# Shaping a minibinder against TsaE

The binder covers a mostly helical patch on bacterial TsaE, a tRNA threonylcarbamoyladenosine biosynthesis protein. Acidic side chains lie among exposed nonpolar ones there, and a proline-containing loop borders the patch.

Target sequence: MSSITSTSAEETVAHGQTVAATLRRGDVLALSGELGAGKTHFVKGLAAGLGAPVSVTSPTFTLIHEYAGGRLPLYHFDFYRLDDADAALRIGLDEYLFGDGVCVIEWAEKFPALLPPHTRWLRFTHRDDGARVIEESPAP

Starting binder sequence: MSEDIEVKIFRLRDRRGRPYVRVFLFDKNGNILIGFRITAEGVRIFRNPFAEVTEELLRKAEEAKEKGLEELEELLR

Predicted structure:
Amino acid sequence: MSSITSTSAEETVAHGQTVAATLRRGDVLALSGELGAGKTHFVKGLAAGLGAPVSVTSPTFTLIHEYAGGRLPLYHFDFYRLDDADAALRIGLDEYLFGDGVCVIEWAEKFPALLPPHTRWLRFTHRDDGARVIEESPAP
Amino acid sequence: MSEDIEVKIFRLRDRRGRPYVRVFLFDKNGNILIGFRITAEGVRIFRNPFAEVTEELLRKAEEAKEKGLEELEELLR
Repeated sequence: MSSITSTSAEETVAHGQTVAATLRRGDVLALSGELGAGKTHFVKGLAAGLGAPVSVTSPTFTLIHEYAGGRLPLYHFDFYRLDDADAALRIGLDEYLFGDGVCVIEWAEKFPALLPPHTRWLRFTHRDDGARVIEESPAP
Repeated sequence: MSEDIEVKIFRLRDRRGRPYVRVFLFDKNGNILIGFRITAEGVRIFRNPFAEVTEELLRKAEEAKEKGLEELEELLR
């Protein structure tokens, strides 16, 4: 189980770029952790590492953002505002999960059963000294 | 594989108010096995590539798809 410690937004973005190099079509990244723990900065790194020429913003209110133009399409979800698993189904989660790109899901721990078994889980936590820890973990 | 396949069907409308139907099949653990999107233009299929394809799954999927088509026909009347 890998783990890194990040002391800045720039380091979190750089880690996302490193992870992007390992991504293949059909991969699913599930991001857990509290607000402000660096999840969206990590996604900025993913998009940059894939070579997508777009700005990443949080899809908390729009639920899904799609970033094209890189090595793989990146589908960025945020489950924070979803009331139940049926809401994720209604927005077409399966169409993206089983599609042609990579899914990255913030607040994925809200509905873990919807995600395929090959999903990579990353936990984002704060340390007392202000650093952010990003670690791969088993499915919850 | 699982013998307990659960089906969910949603009657929905797009932004223009046009009806469509989503059909999902799940295993006993809640994992999505197959999804259908049924519109007036036809049926799109979204199959989990990691799910085992069994005769039971295929039979249940065909049954669920037909029920979804009936749901769409009712919405279009």

The target's helices present acidic D86, D94 and E95, basic R90, and nonpolar L89, F98, A113 and L114. The bordering loop holds P116, P117 and H118. The 77-residue binder meets this surface with four strands and their loops.

Computation, rather than experiment, supplies every structure here and every verdict on whether a change strengthens, weakens or maintains binding. Each candidate is made from and compared with the baseline, the best design so far, and only changes that improve on it are carried forward.

## F to Y at position 10

Binder F10, on the first strand, rests against target D86, L89 and R90. Tyrosine is predicted to impair binding, and the candidate cannot be placed reliably on the target. The added hydroxyl may be costly to bury without a hydrogen-bond partner.

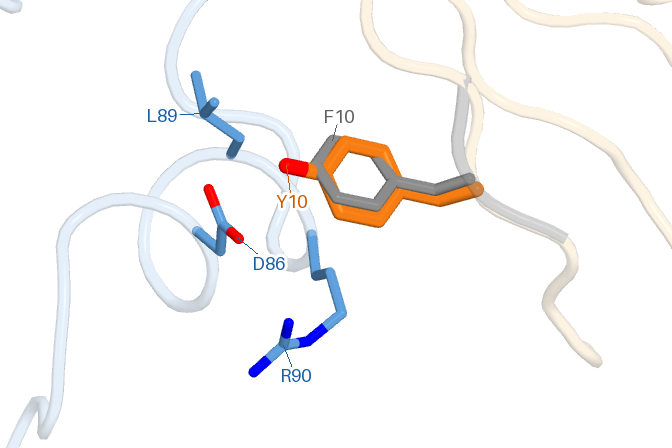
F to Y at position 10, with the old side chain in gray, the new one in orange, and target D86, L89 and R90 in blue. The close-ups each come from a single predicted structure, whose polar contacts are dashed; the text counts only contacts that most of the models share.

## F to K at position 26

On the second strand, binder F26 lies against target L89. With lysine, predicted binding is greatly reduced and no dependable bound arrangement emerges. A charged group is probably a poor partner for this nonpolar spot.

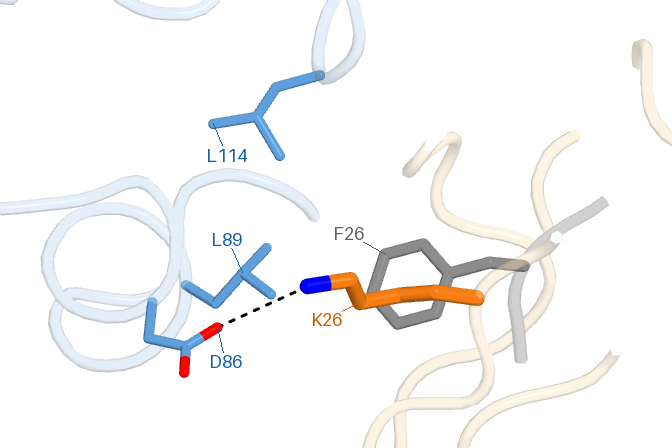
F to K at position 26, beside target D86, L89 and L114.

## N to Q at position 31

Binder N31 sits in a loop and grazes target A113 and L115. Glutamine is predicted to improve binding and enters the baseline. Its contacts remain light but extend to target P116 and P117, suggesting that the extra methylene provides useful reach.

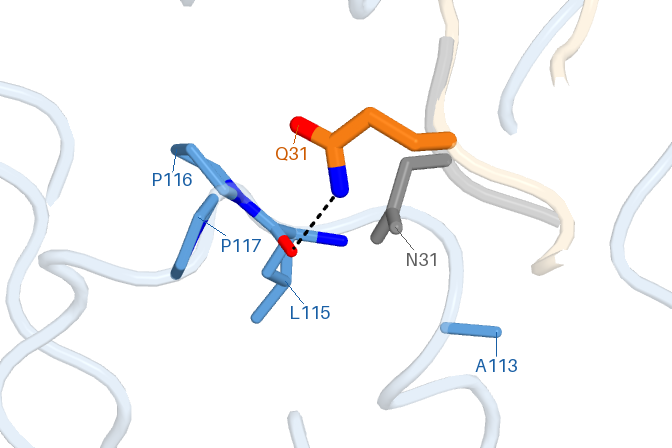
N to Q at position 31, with target A113, L115, P116 and P117.

## K to Y at position 8

Binder K8, on the first strand, forms a salt bridge with target D86. The change is predicted to impair binding severely, leaving the binder's placement uncertain. Neutral tyrosine cannot supply the charge pairing, which likely accounts for the loss.

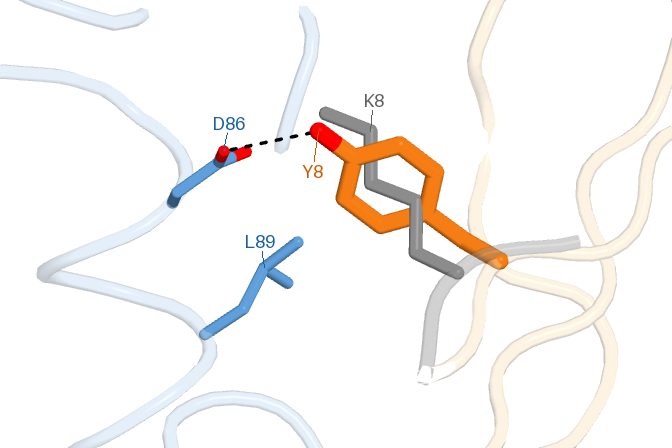
K to Y at position 8, near target D86 and L89.

## I to F at position 32 and F to L at position 46

The binder's loop residue I32 nestles against target L89, D94 and F98, while F46 on its fourth strand meets target E95. Predicted binding is sharply reduced, and no trustworthy complex results. A ring at 32 might crowd the interface, or leucine at 46 might cover too little of it, but the pair does not separate these possibilities.

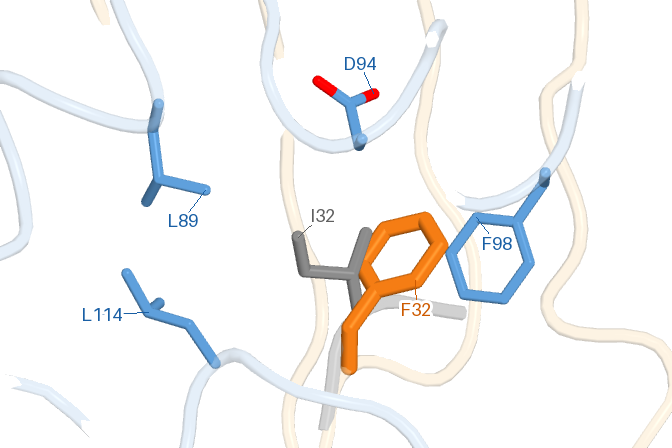
I to F at position 32, among target L89, D94, F98 and L114.

## F to L at position 26 and F to E at position 50

Binder F26 contacts target L89, and F50, in a binder loop, leans on target H118. Together the changes are predicted to improve binding, and both join the baseline.

L26 only brushes target L89 but, unlike the earlier lysine, keeps the position nonpolar. E50 still lies against H118 and adds a hydrogen bond to it. That bond is a plausible source of the gain, though neither change is tested alone.

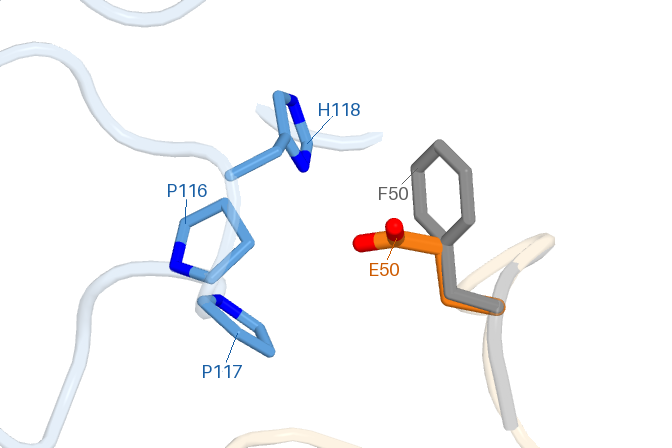
F to E at position 50, with target P116, P117 and H118.

## R to K at position 47

Binder R47, on the fourth strand, makes only glancing contact with target F98. Predicted binding is essentially unchanged, so the baseline keeps arginine. Lysine touches F98 just as lightly, as seems reasonable for a peripheral swap that preserves charge.

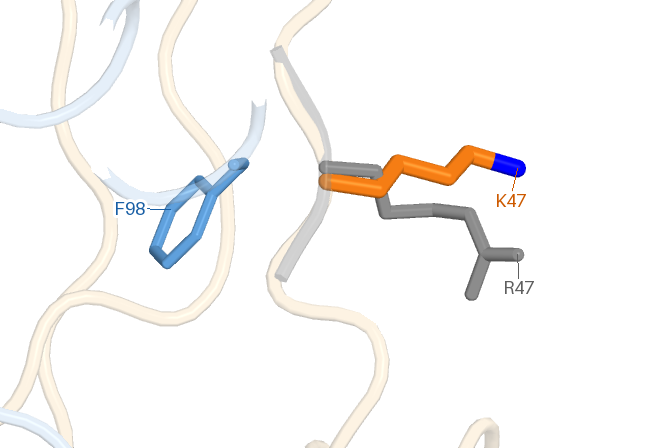
R to K at position 47, near target F98.

## F to V at position 10 and N to S at position 29

Binder F10 spans target D86, L89 and R90, whereas the binder's loop residue N29 just reaches target A113. This candidate has reduced predicted binding.

V10 retains only R90, S29 still skims A113, and binder F46 loses a contact it has with target D94 in the baseline. Lost coverage at position 10 is the likelier cause, although serine may contribute.

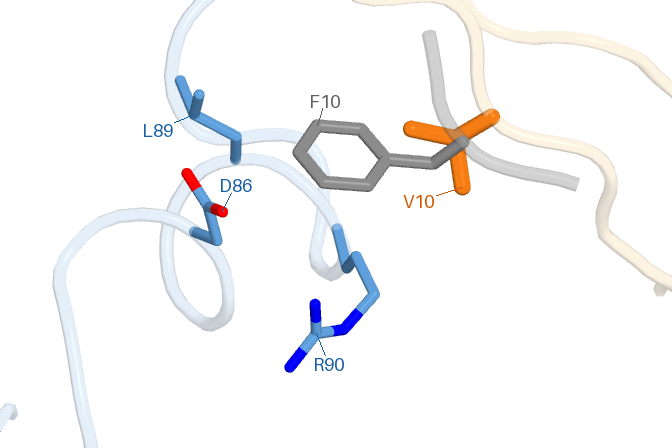
F to V at position 10, facing target D86, L89 and R90.

## L to W at position 12 and E to S at position 50

Binder L12, on the first strand, rests on target R90, and binder E50 hydrogen-bonds to target H118. The pair is predicted to impair binding. W12 stays against R90, while S50 gives up H118 and contacts target P117 instead. The missing hydrogen bond, the bulk of tryptophan, or both could be responsible.

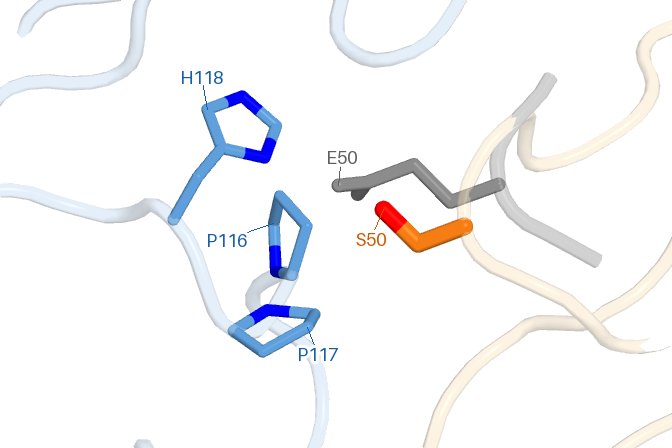
E to S at position 50, alongside target P116, P117 and H118.

## F to V at position 24

From the second strand, binder F24 presses against target L89 and D94. Predicted binding is improved with valine, and this candidate becomes the baseline.

V24 keeps only the L89 contact. Binder F46 also loses contact with D94, while binder R22 gains one with target G92. Removing the ring may ease crowding around the D94 carboxylate and let neighboring side chains settle, so a smaller residue can fit better while touching less.

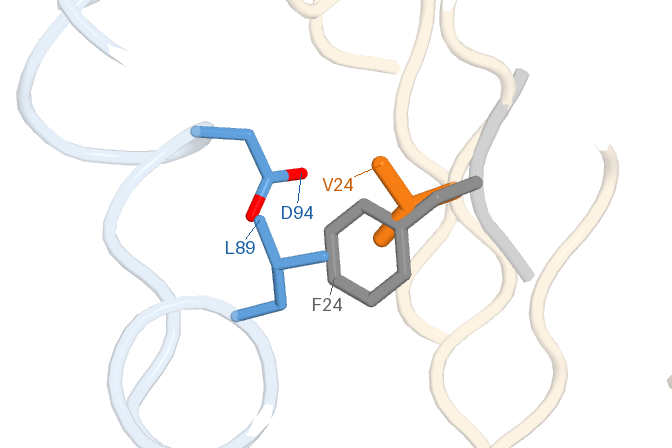
F to V at position 24, with target L89 and D94.

## Q to F at position 31

In the present baseline, binder Q31 sits against target P117. Phenylalanine is predicted to impair binding. It also sits against P117, and aromatic rings often pair well with proline, so the contacts do not explain the loss.

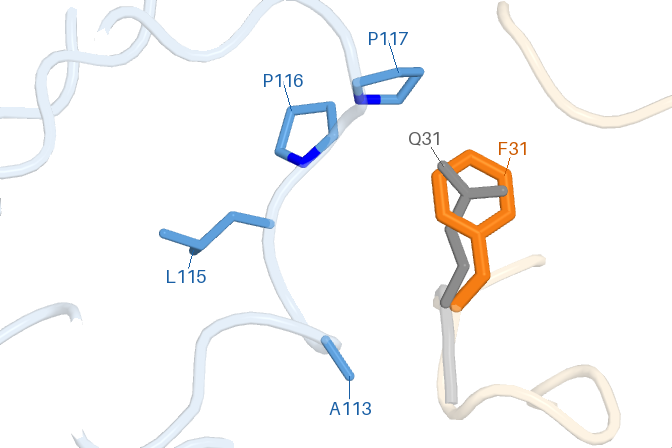
Q to F at position 31, beside target A113, L115, P116 and P117.

## K to R at position 8 and G to L at position 35

Binder K8 lies against target D86 in a salt bridge, and G35, on the binder's third strand, scarcely meets target D94. Predicted binding is drastically reduced, with no reliable placement of the binder. Arginine preserves the charge, so suspicion falls on leucine filling a space that may admit only glycine. Neither change is isolated, however.

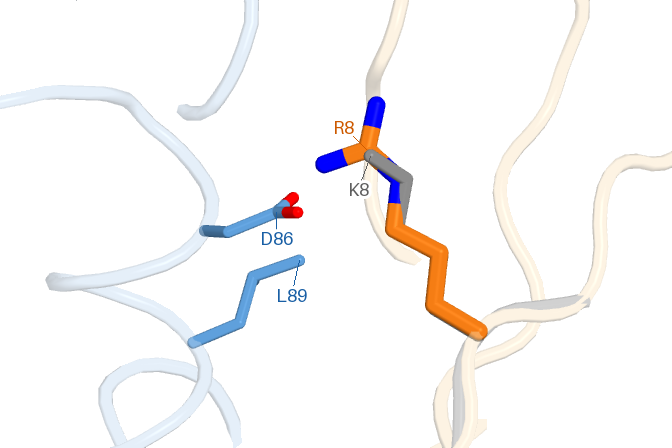
K to R at position 8, laid onto the earlier design's pose, with target D86 and L89.

## Q to D at position 31

Here aspartate replaces binder Q31, the loop residue resting on target P117. Predicted binding is reduced. D31 loses P117 and only grazes target A113 and L115, much like the original asparagine. A shorter reach is a likely reason, and the new charge may also matter.

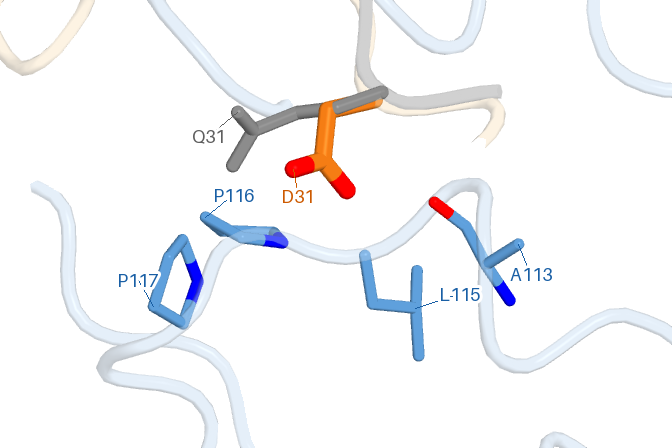
Q to D at position 31, near target A113, L115, P116 and P117.

## R to K at position 37

Binder R37, on the third strand, lies along target E95 and forms a salt bridge with it. Lysine leaves predicted binding about the same and is not carried forward.

K37 hardly reaches E95, and binder R22 loses its bridge to target D94. Meanwhile binder R44 pairs with E95, and binder F46 and E50 gain contacts with target D94 and P117, respectively. These gains appear to offset the losses.

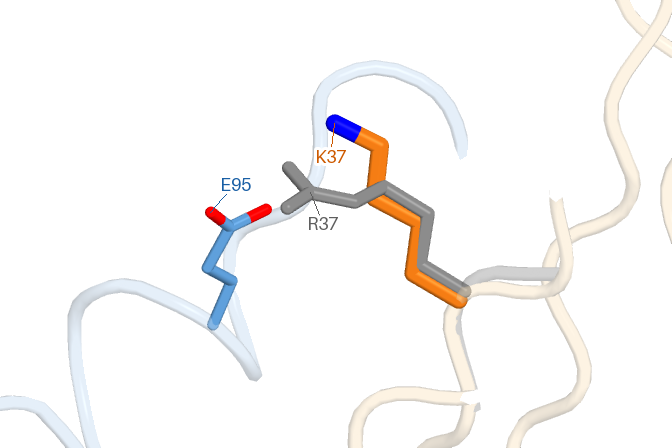
R to K at position 37, with target E95.

## N to L at position 29

The binder's loop residue N29 has only a faint contact with target A113. With leucine, predicted binding is effectively unchanged, and asparagine stays. The contact remains faint, so the side chain is probably too distant for added hydrophobicity to help.

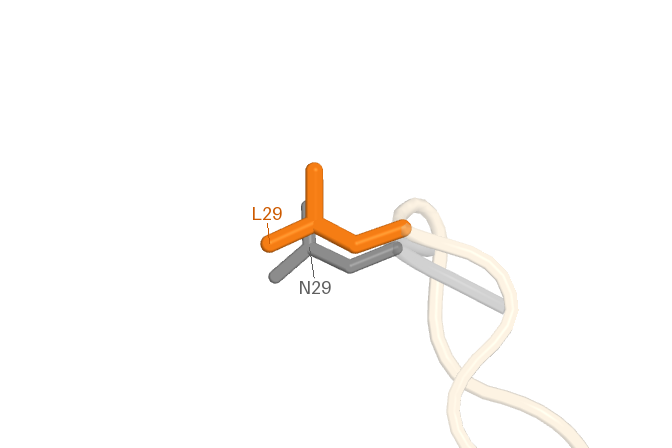
N to L at position 29, with no target residue close enough to be drawn.

## L to F at position 12

Binder L12 offers a branched aliphatic side chain to target R90. Exchanging it for phenylalanine is predicted to impair binding.

F12 still meets R90. Binder Q31 gains a backbone-to-backbone hydrogen bond with target A113 and binder E50 reaches target P117, but binder R22 loses target G92. The ring may shift the binder in a way that the added contacts cannot repay.

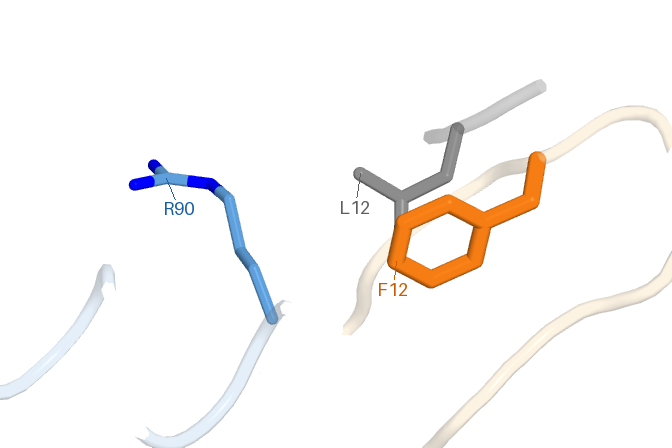
L to F at position 12, beside target R90.

## L to Y at position 12

Tyrosine now replaces binder L12 at its contact with target R90. Predicted binding is reduced. Y12 rests on R90 and hydrogen-bonds to its backbone, yet binder F10 loses target D86 and binder V24 loses target L89. As with phenylalanine, an aromatic ring here seems to disturb the fit elsewhere.

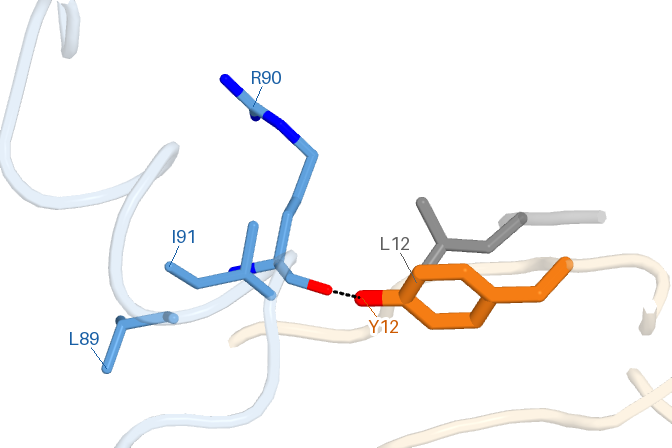
L to Y at position 12, with target L89, R90 and I91.

## R to E at position 22

Binder R22, on the second strand, forms salt bridges with target D94 and E95 and lies against R90, G92 and E95. Glutamate is predicted to impair binding severely, and no credible bound structure is obtained. Reversing the charge probably turns attraction to these acidic residues into repulsion.

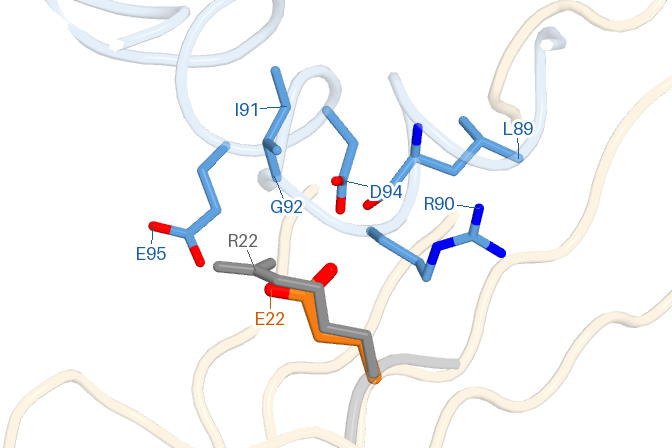
R to E at position 22, laid onto the earlier design's pose, with target residues including R90, G92, D94 and E95.

## The resulting design

The best design overall carries N to Q at position 31, F to L at position 26, F to E at position 50 and F to V at position 24. Its predicted binding is greatly improved over the start, and its interface is modelled with confidence.

Final binder sequence: MSEDIEVKIFRLRDRRGRPYVRVVLLDKNGQILIGFRITAEGVRIFRNPEAEVTEELLRKAEEAKEKGLEELEELLR

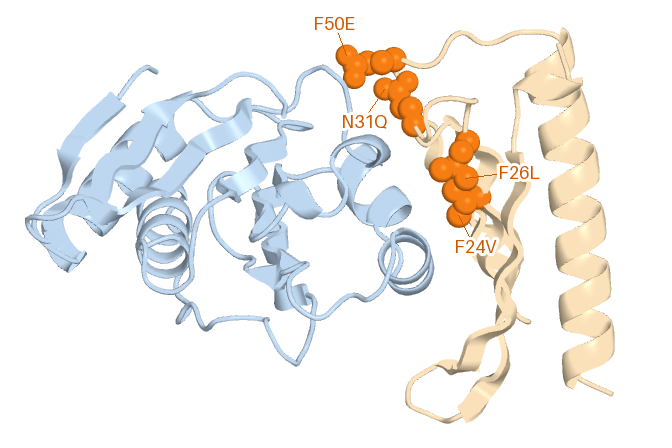
The whole final complex, with the target in pale blue, the binder in pale orange, and side chains that differ from the start as orange spheres.

## What TsaE wants from a binder

The predictions favor positive side chains opposite the target's acids, especially binder K8 at target D86 and binder R22 at target D94 and E95. Binder R37 also pairs with E95, though lysine is tolerated there, perhaps because a neighbor compensates.

Around target L89, R90 and F98, they favor nonpolar side chains of suitable size: phenylalanine at binder position 10, leucine at 12 and the smaller valine at 24. Binder L26, I32 and F46 complete this surface, although their individual contributions remain unresolved, and binder N48 and P49 help cover F98.

At the target's loop, the preferred partners are fairly long and polar. Binder Q31 meets P117 and does better than asparagine, aspartate or phenylalanine. Binder E50 hydrogen-bonds to H118, with support only from paired changes. Binder positions 29 and 47 are indifferent to the single changes tried.

The predictions disfavor tyrosine at binder position 8 or 10, a negative charge at 22, lysine at 26 and aromatic rings at 12. Added bulk at 32 or 35 and a small residue at 10 are also suspect, though each appears only alongside another change.